Engineer: A phenylalanine on one of the target's helices stands out at this site, beside a stretch of small alanine and serine residues. The target is a STAS domain-containing protein from Pseudomonadota, and the binder is a nanobody, numbered sequentially along its chain.

The target sequence is MSQDAPRSWRPTTQLTFETAGEMRDAARRAVAEGARRIDLSEVPQADSAGLALLLDVCREAKRQKQSIDIVGLPDGLTSLADLYGVSDLLPLADSASA

The starting binder is QVQLVESGGGSVQAGGSLRLSCAASGNNARILQMGWFRQGPGKEREGVASISIRGGSTYYTDSVKGRFTISQDNAKNTIYLQMNSLKPEDTAMYFCAGLFLTPDDDGSKSLRWYWGRGTQVTVSS

The two are predicted to dock like this:
């Protein structure tokens, strides 16, 4: 396929219940094609369904022994992950300055 | 383990109604959100309606607003989808899906999607 296969999957639509089915498929396809980063900085809205989607993708990548990181996590998802006690399951990349 | 069991699918003429049910079971799981997806012939699976169990907030895709109503019975861990004024375009396999917080073996928590096996809805003109 393209020599420039993406290293990042960078969605621009919401990560919510209504989009979770097709977004899950898109994320899994991107990871299978070589993406190692999920960049959420352009996602306008996310809810608990979006959080579960991210966790599902990360679990699949780990099962396949692939390293994935997440950047640009929306504050709403950070809060939900803390509320549900699943923050440690998100492979967040260290921001540009620790 | 979580199980989702759908019922209520079937065939109906356009303009008719059906009510889908989805019962959730799983003794050590907390239900956060449940809803319905559908997949029509040759189409991608799309979200139809959902409800946030704790807050009761609902979502509907535009094509079903005003015709479909999602509701819950928390005592039975069950959601319903009342589908009125059905159109041939509503023909699809309807899947119940749920978002659950479950304990792992080591006492930590997992946030997981679970899916039912689907129930067929067929609307004839």
């Amino acid at each position: 396929m393209s020599q420039d296969a993406p290293r990042s999957w960078r969605p621009t639509t919401q990560l919510t219940f209504e989009t979770a089915g097709e977004m899950r498929d898109a994320a899994r396809r991107a990871v299978a094609e070589g993406a190692r980063r999920i960049d959420l900085s352009e996602v306008p809205q996310a809810d608990s369904a979006g959080l579960a989607l991210l966790l599902d993708v990360c679990r699949e990548a780990k099962r396949q022994k692939q390293s994935i990181d997440i950047v640009g996590l929306p504050d709403g998802l950070t809060s939900l992950a803390d509320l549900y006690g699943v923050s440690d399951l998100l492979p967040l990349a260290d921001s540009a300055s620790a | 383990q979580v199980q989702l069991v759908e019922s209520g699918g079937g065939s109906v003429q356009a303009g008719g109604s059906l009510r889908l049910s989805c019962a959730a079971s799983g003794n050590n799981a907390r239900i956060l959100q449940m809803g319905w997806f559908r997949q029509g012939p040759g189409k991608e699976r799309e979200g139809v309606a959902s409800i946030s169990i704790r807050g009761g907030s609902t979502y509907y895709t535009d094509s079903v607003k005003g015709r479909f109503t999602i509701s819950q019975d928390n005592a039975k861990n069950t959601i319903y989808l009342q589908m009125n004024s059905l159109k041939p375009e509503d023909t699809a396999m309807y899947f119940c899906a749920g978002l659950f917080l479950t304990p792992d073996d080591d006492g930590s928590k997992s946030l997981r999607w679970y899916w039912g096996r689907g129930t067929q809805v067929t609307v004839s003109s």

Analyst: That is the target's Phe17, which meets the binder's Phe37, Ser50 and Trp113. The binder's CDR3 loop also lies against the target helix running from Ser48 to Arg59, while binder Leu32 and Leu101 rest on target Tyr84. Every structure and outcome here is a computed prediction, with no laboratory measurement behind it.

Engineer: Does Lys109Asn, in CDR3, improve predicted binding?

Analyst: No, it comes out about the same. The lysine only grazes the target around Tyr84, Gly85, Val86 and Leu89. Asparagine donates a hydrogen bond to the Tyr84 backbone, but that brings no clear gain, so the starting sequence remains the working design.

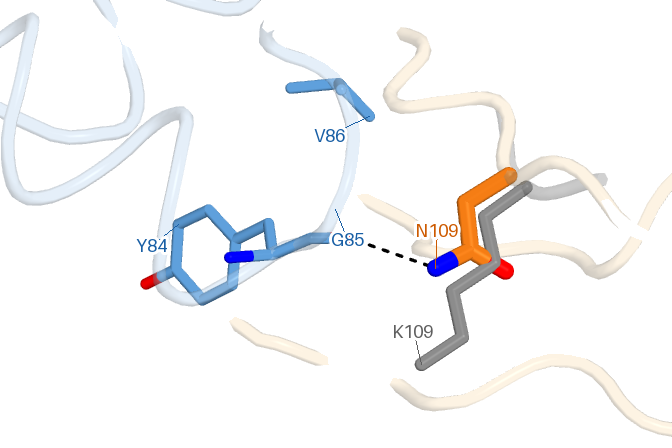
Lys109Asn near target Tyr84, Gly85 and Val86, with the old side chain gray, the new one orange and the target's residues blue. These views use one predicted model apiece and draw its polar contacts as dashes; some don't hold up in repeat predictions, and the text doesn't count them.

Engineer: Is predicted binding better after Gln33Glu in CDR1 together with Leu99Gln in CDR3?

Analyst: Far better, and both enter the working design. Leu99 lay against target Ser48 and Ala52. Glutamine keeps those contacts, adds Ala49 and hydrogen-bonds to Ser48, a natural pairing of amide and hydroxyl. Position 33 goes from brushing target Phe17 to resting on it, although the glutamate brings its charge near the target's similarly negative Asp47. Binder Trp113 also gains contact with target Leu53 and a backbone hydrogen bond to Asp56. This design alone cannot divide the credit between the mutations.

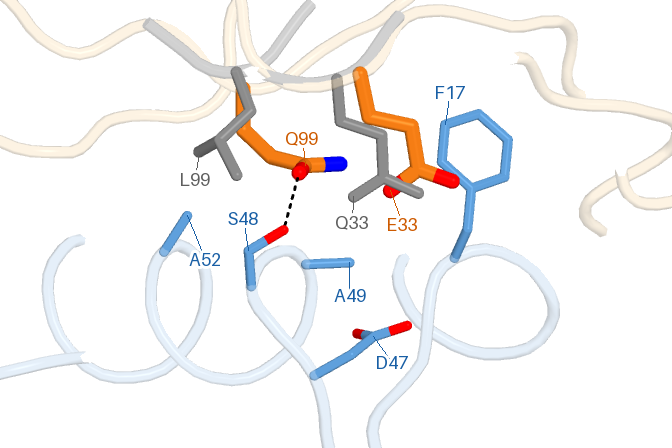
Leu99Gln and Gln33Glu with target Phe17, Asp47, Ser48, Ala49 and Ala52.

Engineer: Suppose I claim Gln99Pro is a better predicted binder than the working design. Do you agree?

Analyst: I disagree; it is predicted to bind worse. Proline touches target Phe17 and Ala49 but gives up Ser48 and Ala52. Its ring cannot donate a hydrogen bond and constrains the backbone, and either could explain the loss. Gln99 stays.

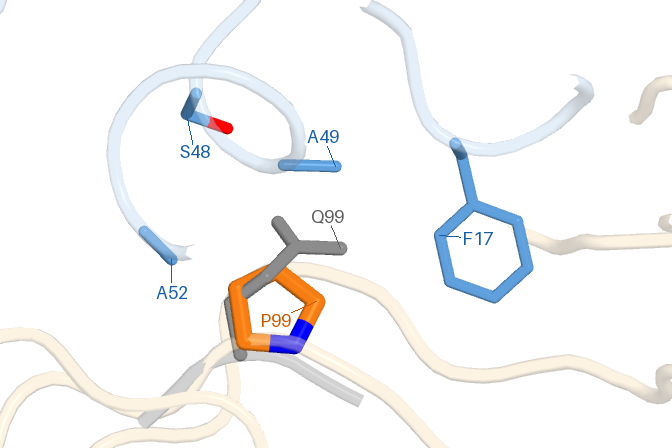
Gln99Pro with target Phe17, Ser48, Ala49 and Ala52.

Engineer: Is Ala97Leu, at the base of CDR3, an improvement?

Analyst: No, a large predicted regression. Alanine only skims target Phe17, and with leucine no reliable complex emerges. There may be too little room for a larger side chain, but without a trustworthy structure that is a guess.

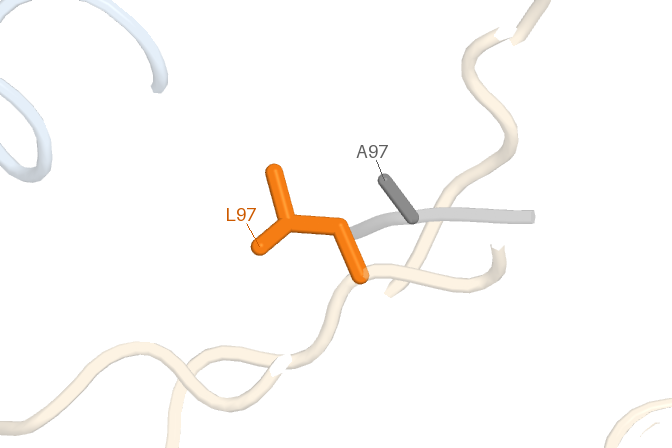
Ala97Leu, with no target residue close enough to be drawn.

Engineer: Is binding better after Trp113Phe in CDR3, or not?

Analyst: It's predicted to be far worse. Tryptophan spans target Phe17, Ala20, Ala49, Ala52 and Leu53, and hydrogen-bonds to the Ala49 backbone. Phenylalanine, smaller and lacking the ring NH, keeps only its packing on Phe17, Ala20 and Ala49. The backbone hydrogen bonds from binder positions 113 and 111 to target Asp56 and Arg59 disappear too, as does a bond from binder Tyr59 to target Glu18. Binder Gln99 gains one to the Ser48 backbone, apparently too little to compensate. The tryptophan seems to seat the surrounding loop.

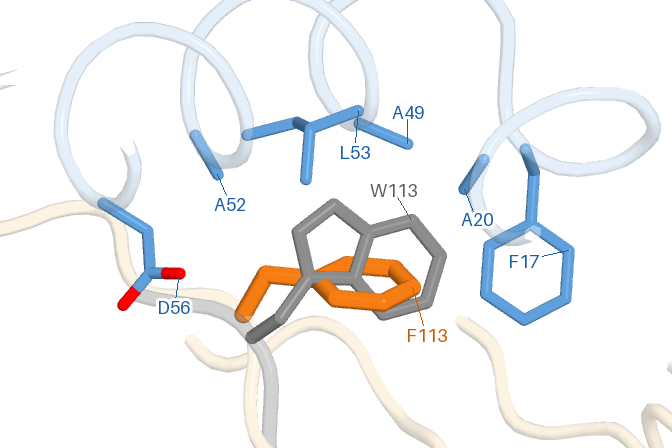
Trp113Phe with target Phe17, Ala20, Ala49, Ala52, Leu53 and Asp56.

Engineer: My claim is that Arg112Glu, next door, beats the working design.

Analyst: The prediction disagrees: it binds far worse. Binder Arg112 lies against target Arg59, positive beside positive, so glutamate might offer a salt bridge. Yet the variant has no dependable binding arrangement. Arginines can stack despite their charge, and that packing may count for more than the repulsion.

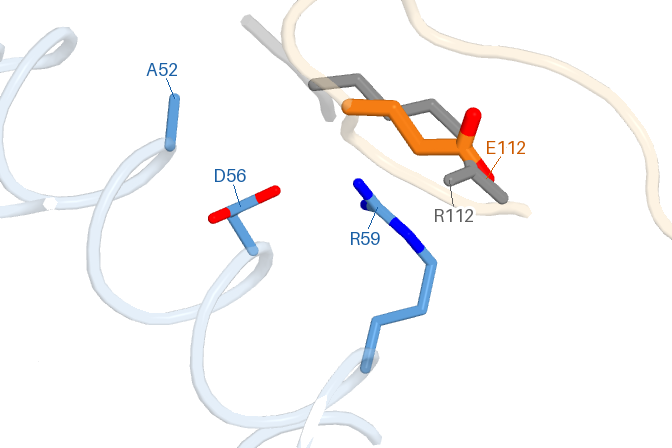
Arg112Glu with target Ala52, Asp56 and Arg59.

Engineer: Does Leu101Ile, also in CDR3, represent an improvement?

Analyst: Yes, a predicted improvement, and it joins the working design. Both side chains lie against target Tyr84, so the local contact doesn't explain it. Elsewhere, binder Trp115 now meets target Arg24, and binder Glu44 no longer sits near the like charge of target Asp25. Isoleucine branches closer to the backbone and may subtly reposition the loop.

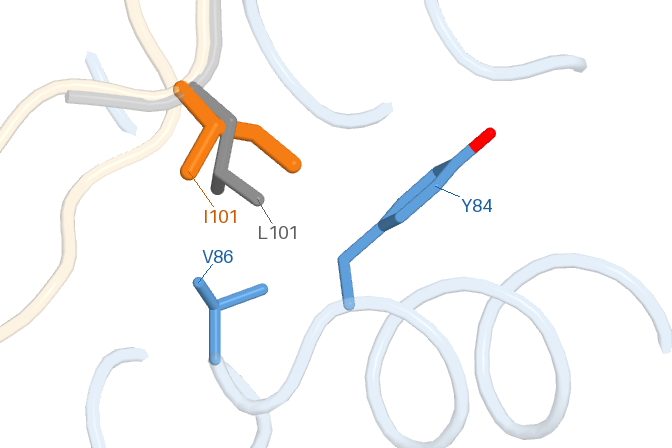
Leu101Ile with target Tyr84 and Val86.

Engineer: Is binding better with Leu32Ser in CDR1 plus Trp113Phe?

Analyst: No, far worse in the prediction. Position 32 trades its packing on target Tyr84 for a hydrogen bond to Ser48. Phe113 again loses the tryptophan's hydrogen bonds and its reach to Ala52 and Leu53, and binder Gln99 slips off Ala52. Trp113Phe was already very costly alone, so all we learn about the serine is that it doesn't rescue it.

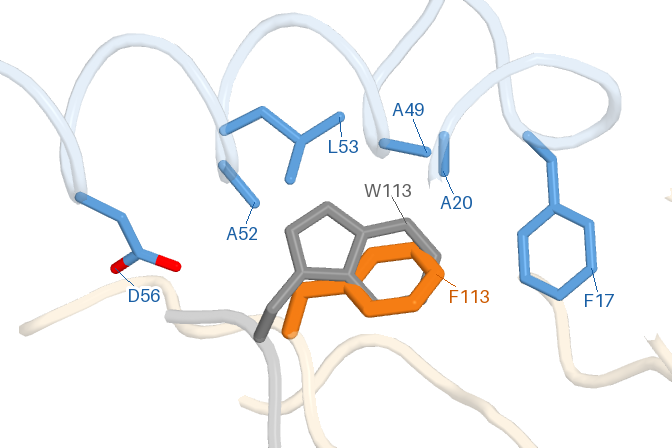
Trp113Phe with target Phe17, Ala20, Ala49, Ala52, Leu53 and Asp56.

Engineer: Say that Gln99Leu, restoring the original residue, binds better. Agree or disagree?

Analyst: Disagree; predicted binding is far worse. Leucine touches only target Ser48, without the hydrogen bond. Binder Glu33 now bonds to Ser48 but leaves Phe17, and binder Phe37 loses target Ala20 and Gly21. This isolates Gln99 as important in the working design. Since proline also does worse, the amide's bond to Ser48 plausibly helps align the interface.

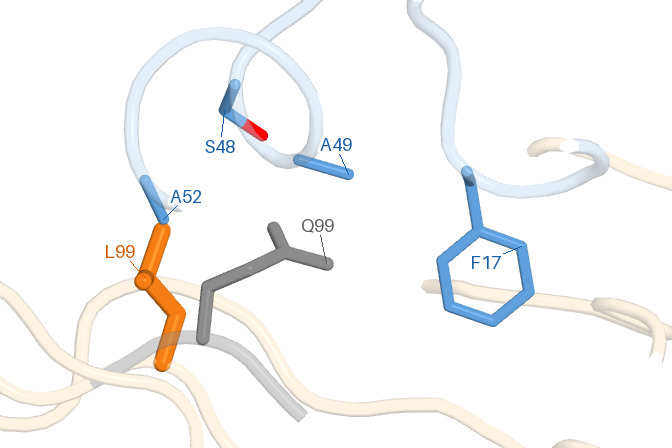
Gln99Leu with target Phe17, Ser48, Ala49 and Ala52.

Engineer: Do Leu111Phe and Arg112Tyr together improve things?

Analyst: No, they give a large predicted regression. Leu111 nestles against target Leu51, Ala52 and Leu55, with its backbone bonded to Arg59, and binder Arg112 lies along that same arginine. With aromatic rings at both positions, the binder finds no convincing placement. Either mutation could be responsible.

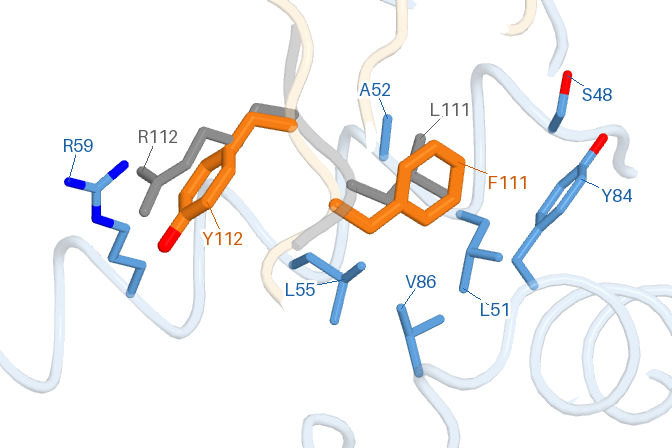
Leu111Phe and Arg112Tyr with target residues including Leu51, Ala52, Leu55 and Arg59.

Engineer: Is binding better after Met34Gln in CDR1 and Ser50Trp in CDR2?

Analyst: It's predicted to be far worse, with no credible complex. Met34 hardly touches target Phe17, while Ser50 sits right against it. Tryptophan could crowd Phe17, or glutamine could unsettle the nanobody's core; the pair doesn't tell us which.

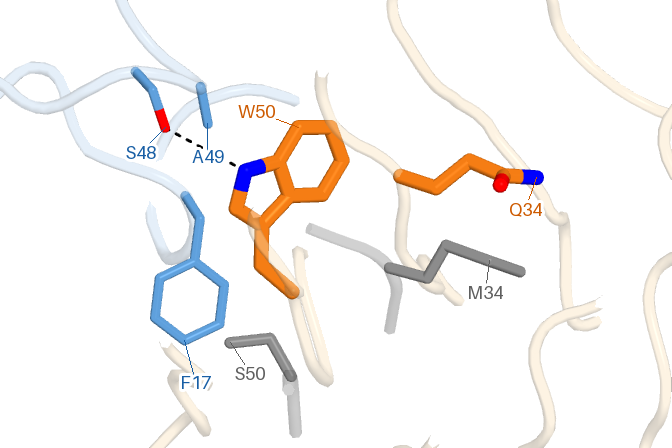
Ser50Trp and Met34Gln with target Phe17, Ser48 and Ala49.

Engineer: I propose that Tyr59Asp, in CDR2, makes a better binder.

Analyst: I disagree, as it is expected to bind worse. The binder's tyrosine rests on target Glu18, whereas aspartate makes no lasting contact with the target. It is much shorter, and its negative charge is a poor match for a glutamate.

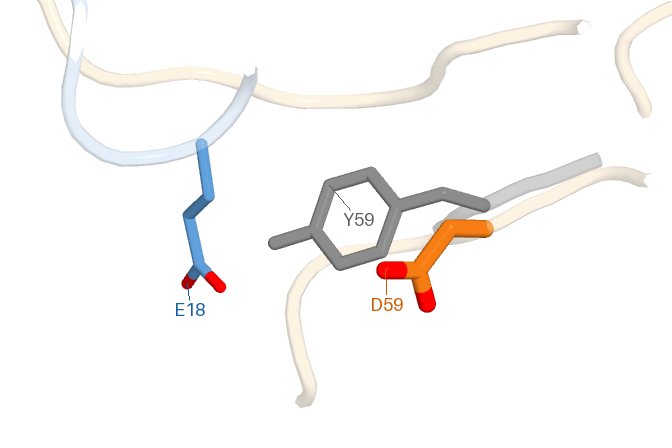
Tyr59Asp with target Glu18.

Engineer: Is Gly35Lys in CDR1, combined with Arg112His, an improvement?

Analyst: No, predicted binding falls sharply, and the complex is uncertain. Gly35 lies at the fringe of target Phe17, where a long, charged side chain may not fit. Histidine also removes the arginine that lay along target Arg59. Their effects can't be separated.

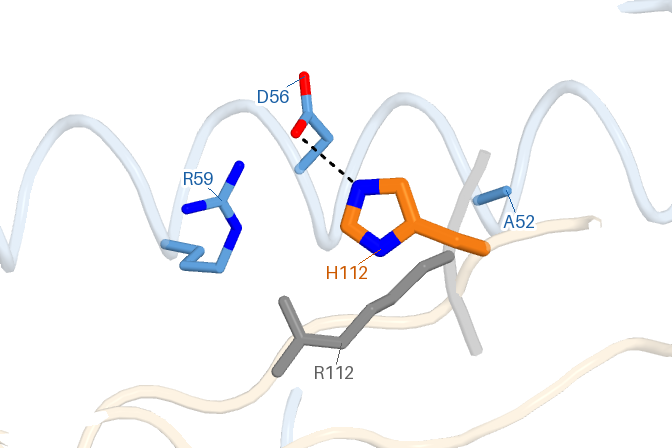
Arg112His with target Ala52, Asp56 and Arg59.

Engineer: And after Gly35His with Trp113Met, is binding better or not?

Analyst: Far worse, by the prediction, again without a settled arrangement. Methionine has neither the broad ring that covered the target from Phe17 to Leu53 nor the NH for the Ala49 backbone. That fits the phenylalanine result, but histidine adds bulk near Phe17 and may share the blame.

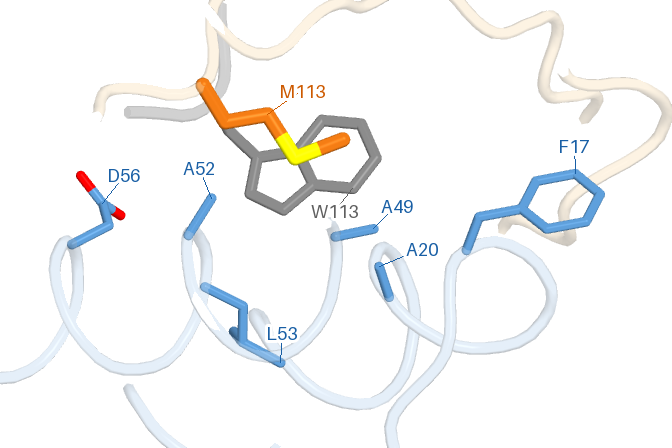
Trp113Met with target Phe17, Ala20, Ala49, Ala52, Leu53 and Asp56.

Engineer: Would you agree that Leu32Asn outdoes the working design?

Analyst: No, it is predicted to bind far worse. Leucine offers a nonpolar surface to target Tyr84, and the similarly sized but polar asparagine yields no reliable complex. That suggests the tyrosine needs a hydrophobic partner here.

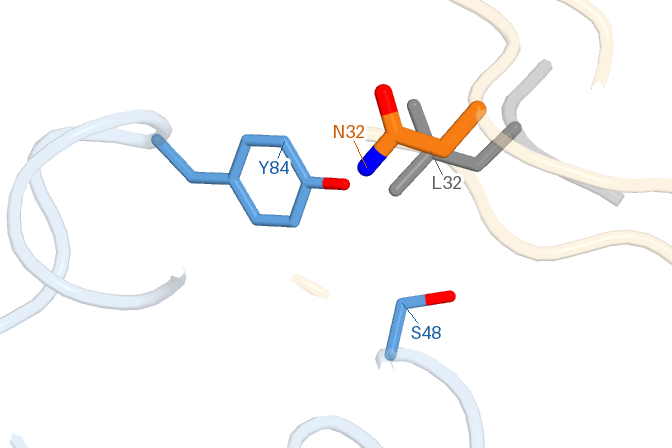
Leu32Asn with target Ser48 and Tyr84.

Engineer: Does Leu111Phe on its own improve binding?

Analyst: No, it is a large predicted regression, and the binder has no well-defined placement. Leucine fits against target Leu51, Ala52 and Leu55. Phenylalanine is hydrophobic too, so its larger, flatter shape is the likely problem. This mutation alone could account for the earlier result with Arg112Tyr.

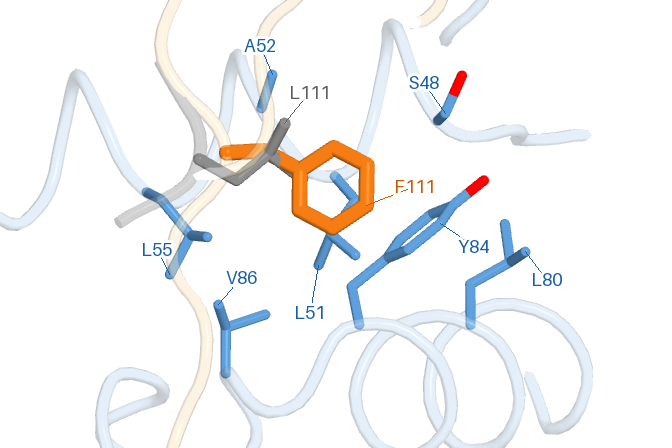
Leu111Phe laid onto the earlier design's pose, with target residues including Leu51, Ala52, Leu55, Tyr84 and Val86.

Engineer: Is binding better after Tyr59Asn?

Analyst: The prediction is far worse. Where tyrosine lay against target Glu18, asparagine only just reaches it. Because it is neutral, charge cannot be the whole story at this position, and the missing ring is the likelier common cause. The contacts don't explain why it fares worse than aspartate.

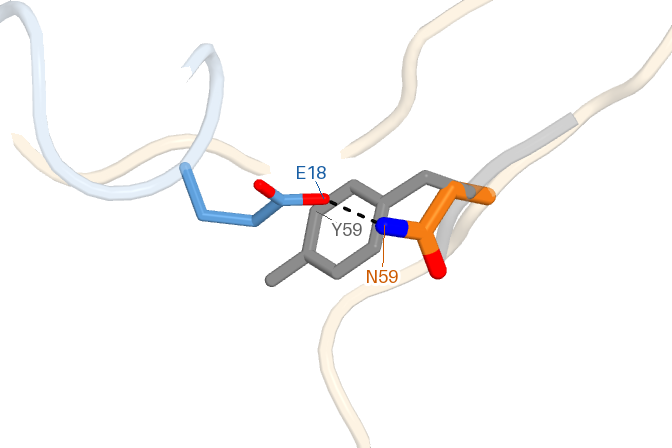
Tyr59Asn with target Glu18.

Engineer: Take the claim that Arg112Tyr alone is a better binder. Agree?

Analyst: Disagree; it is modelled as far worse. Tyrosine still lies against target Arg59, removes the like-charge pairing, and comes with a new hydrogen bond from binder Ser110 to Arg59. However, binder Trp113 loses its backbone bond to target Asp56. Taken with the glutamate result, this suggests Arg112 helps position the loop in a way that simple charge matching misses.

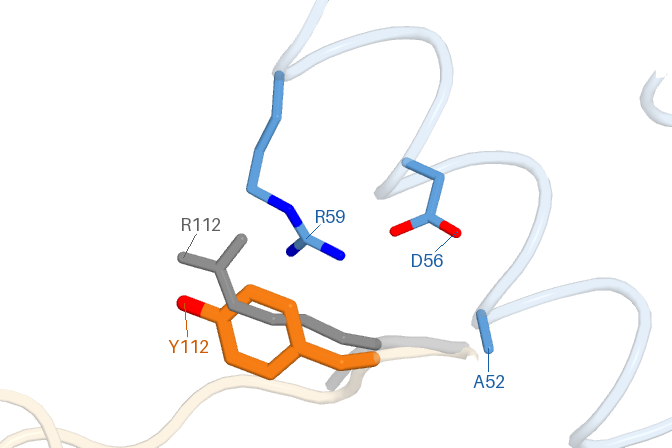
Arg112Tyr with target Ala52, Asp56 and Arg59.

Engineer: Does Lys109Asn represent an improvement on the present working design?

Analyst: Yes, predicted binding improves, and the mutation is kept. Lysine merely brushes target Tyr84 and Leu89, while asparagine again hydrogen-bonds to the Tyr84 backbone. This time binder Leu111 also gains contact with target Val86. The same mutation was neutral in the starting sequence, so its value appears to depend on the changes made since.

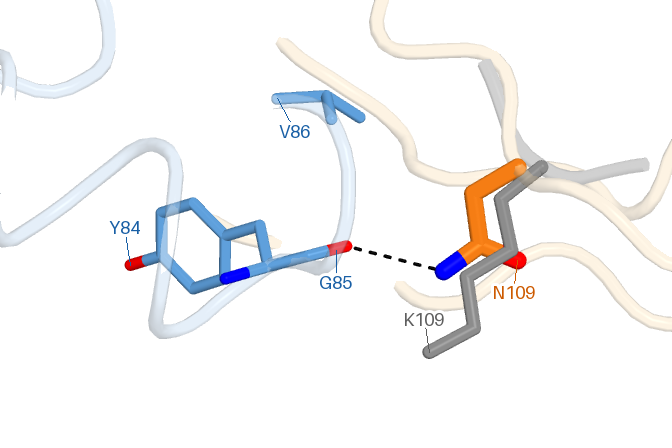
Lys109Asn with target Tyr84, Gly85 and Val86.

Engineer: Which design is best overall?

Analyst: That one, carrying Gln33Glu, Leu99Gln, Leu101Ile and Lys109Asn. It is predicted to bind far better than the start, with a confidently modelled interface.

Its sequence is QVQLVESGGGSVQAGGSLRLSCAASGNNARILEMGWFRQGPGKEREGVASISIRGGSTYYTDSVKGRFTISQDNAKNTIYLQMNSLKPEDTAMYFCAGQFITPDDDGSNSLRWYWGRGTQVTVSS

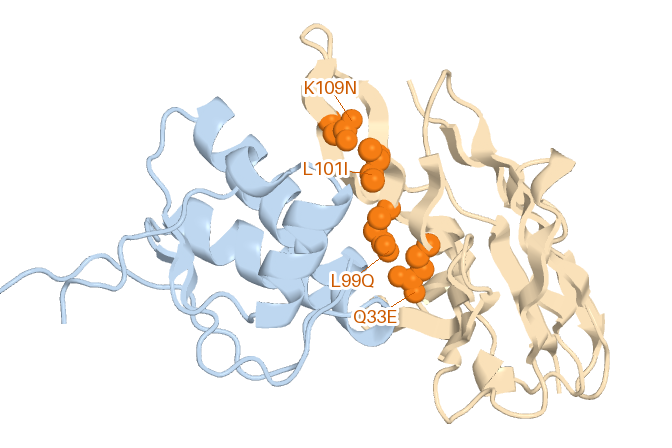
The whole final complex, with the target pale blue, the binder pale orange and the side chains that differ from the start as orange spheres.

Engineer: So what does this target want from a binder?

Analyst: The predictions favor tryptophan at binder position 113, covering target Phe17 and the nearby alanines and bonding to the Ala49 backbone. Beside it they favor Leu111 against target Leu51, Ala52 and Leu55, and Arg112 along target Arg59 despite the shared charge. Target Ser48 is best served by a hydrogen-bonding glutamine at 99, and target Glu18 by the large ring of binder Tyr59. Target Tyr84 suits aliphatic side chains, Leu32 and Ile101, with Asn109 bonding to its backbone. Glu33 rests on Phe17, though its own contribution is never isolated.

The predictions argue against shrinking the binder's Trp113 or Tyr59, enlarging Leu111 or Ala97, making Leu32 polar, or replacing Arg112 just to fix its charge. Bulk at binder Gly35 and Ser50, close to target Phe17, also looks risky, although those mutations appear only alongside others.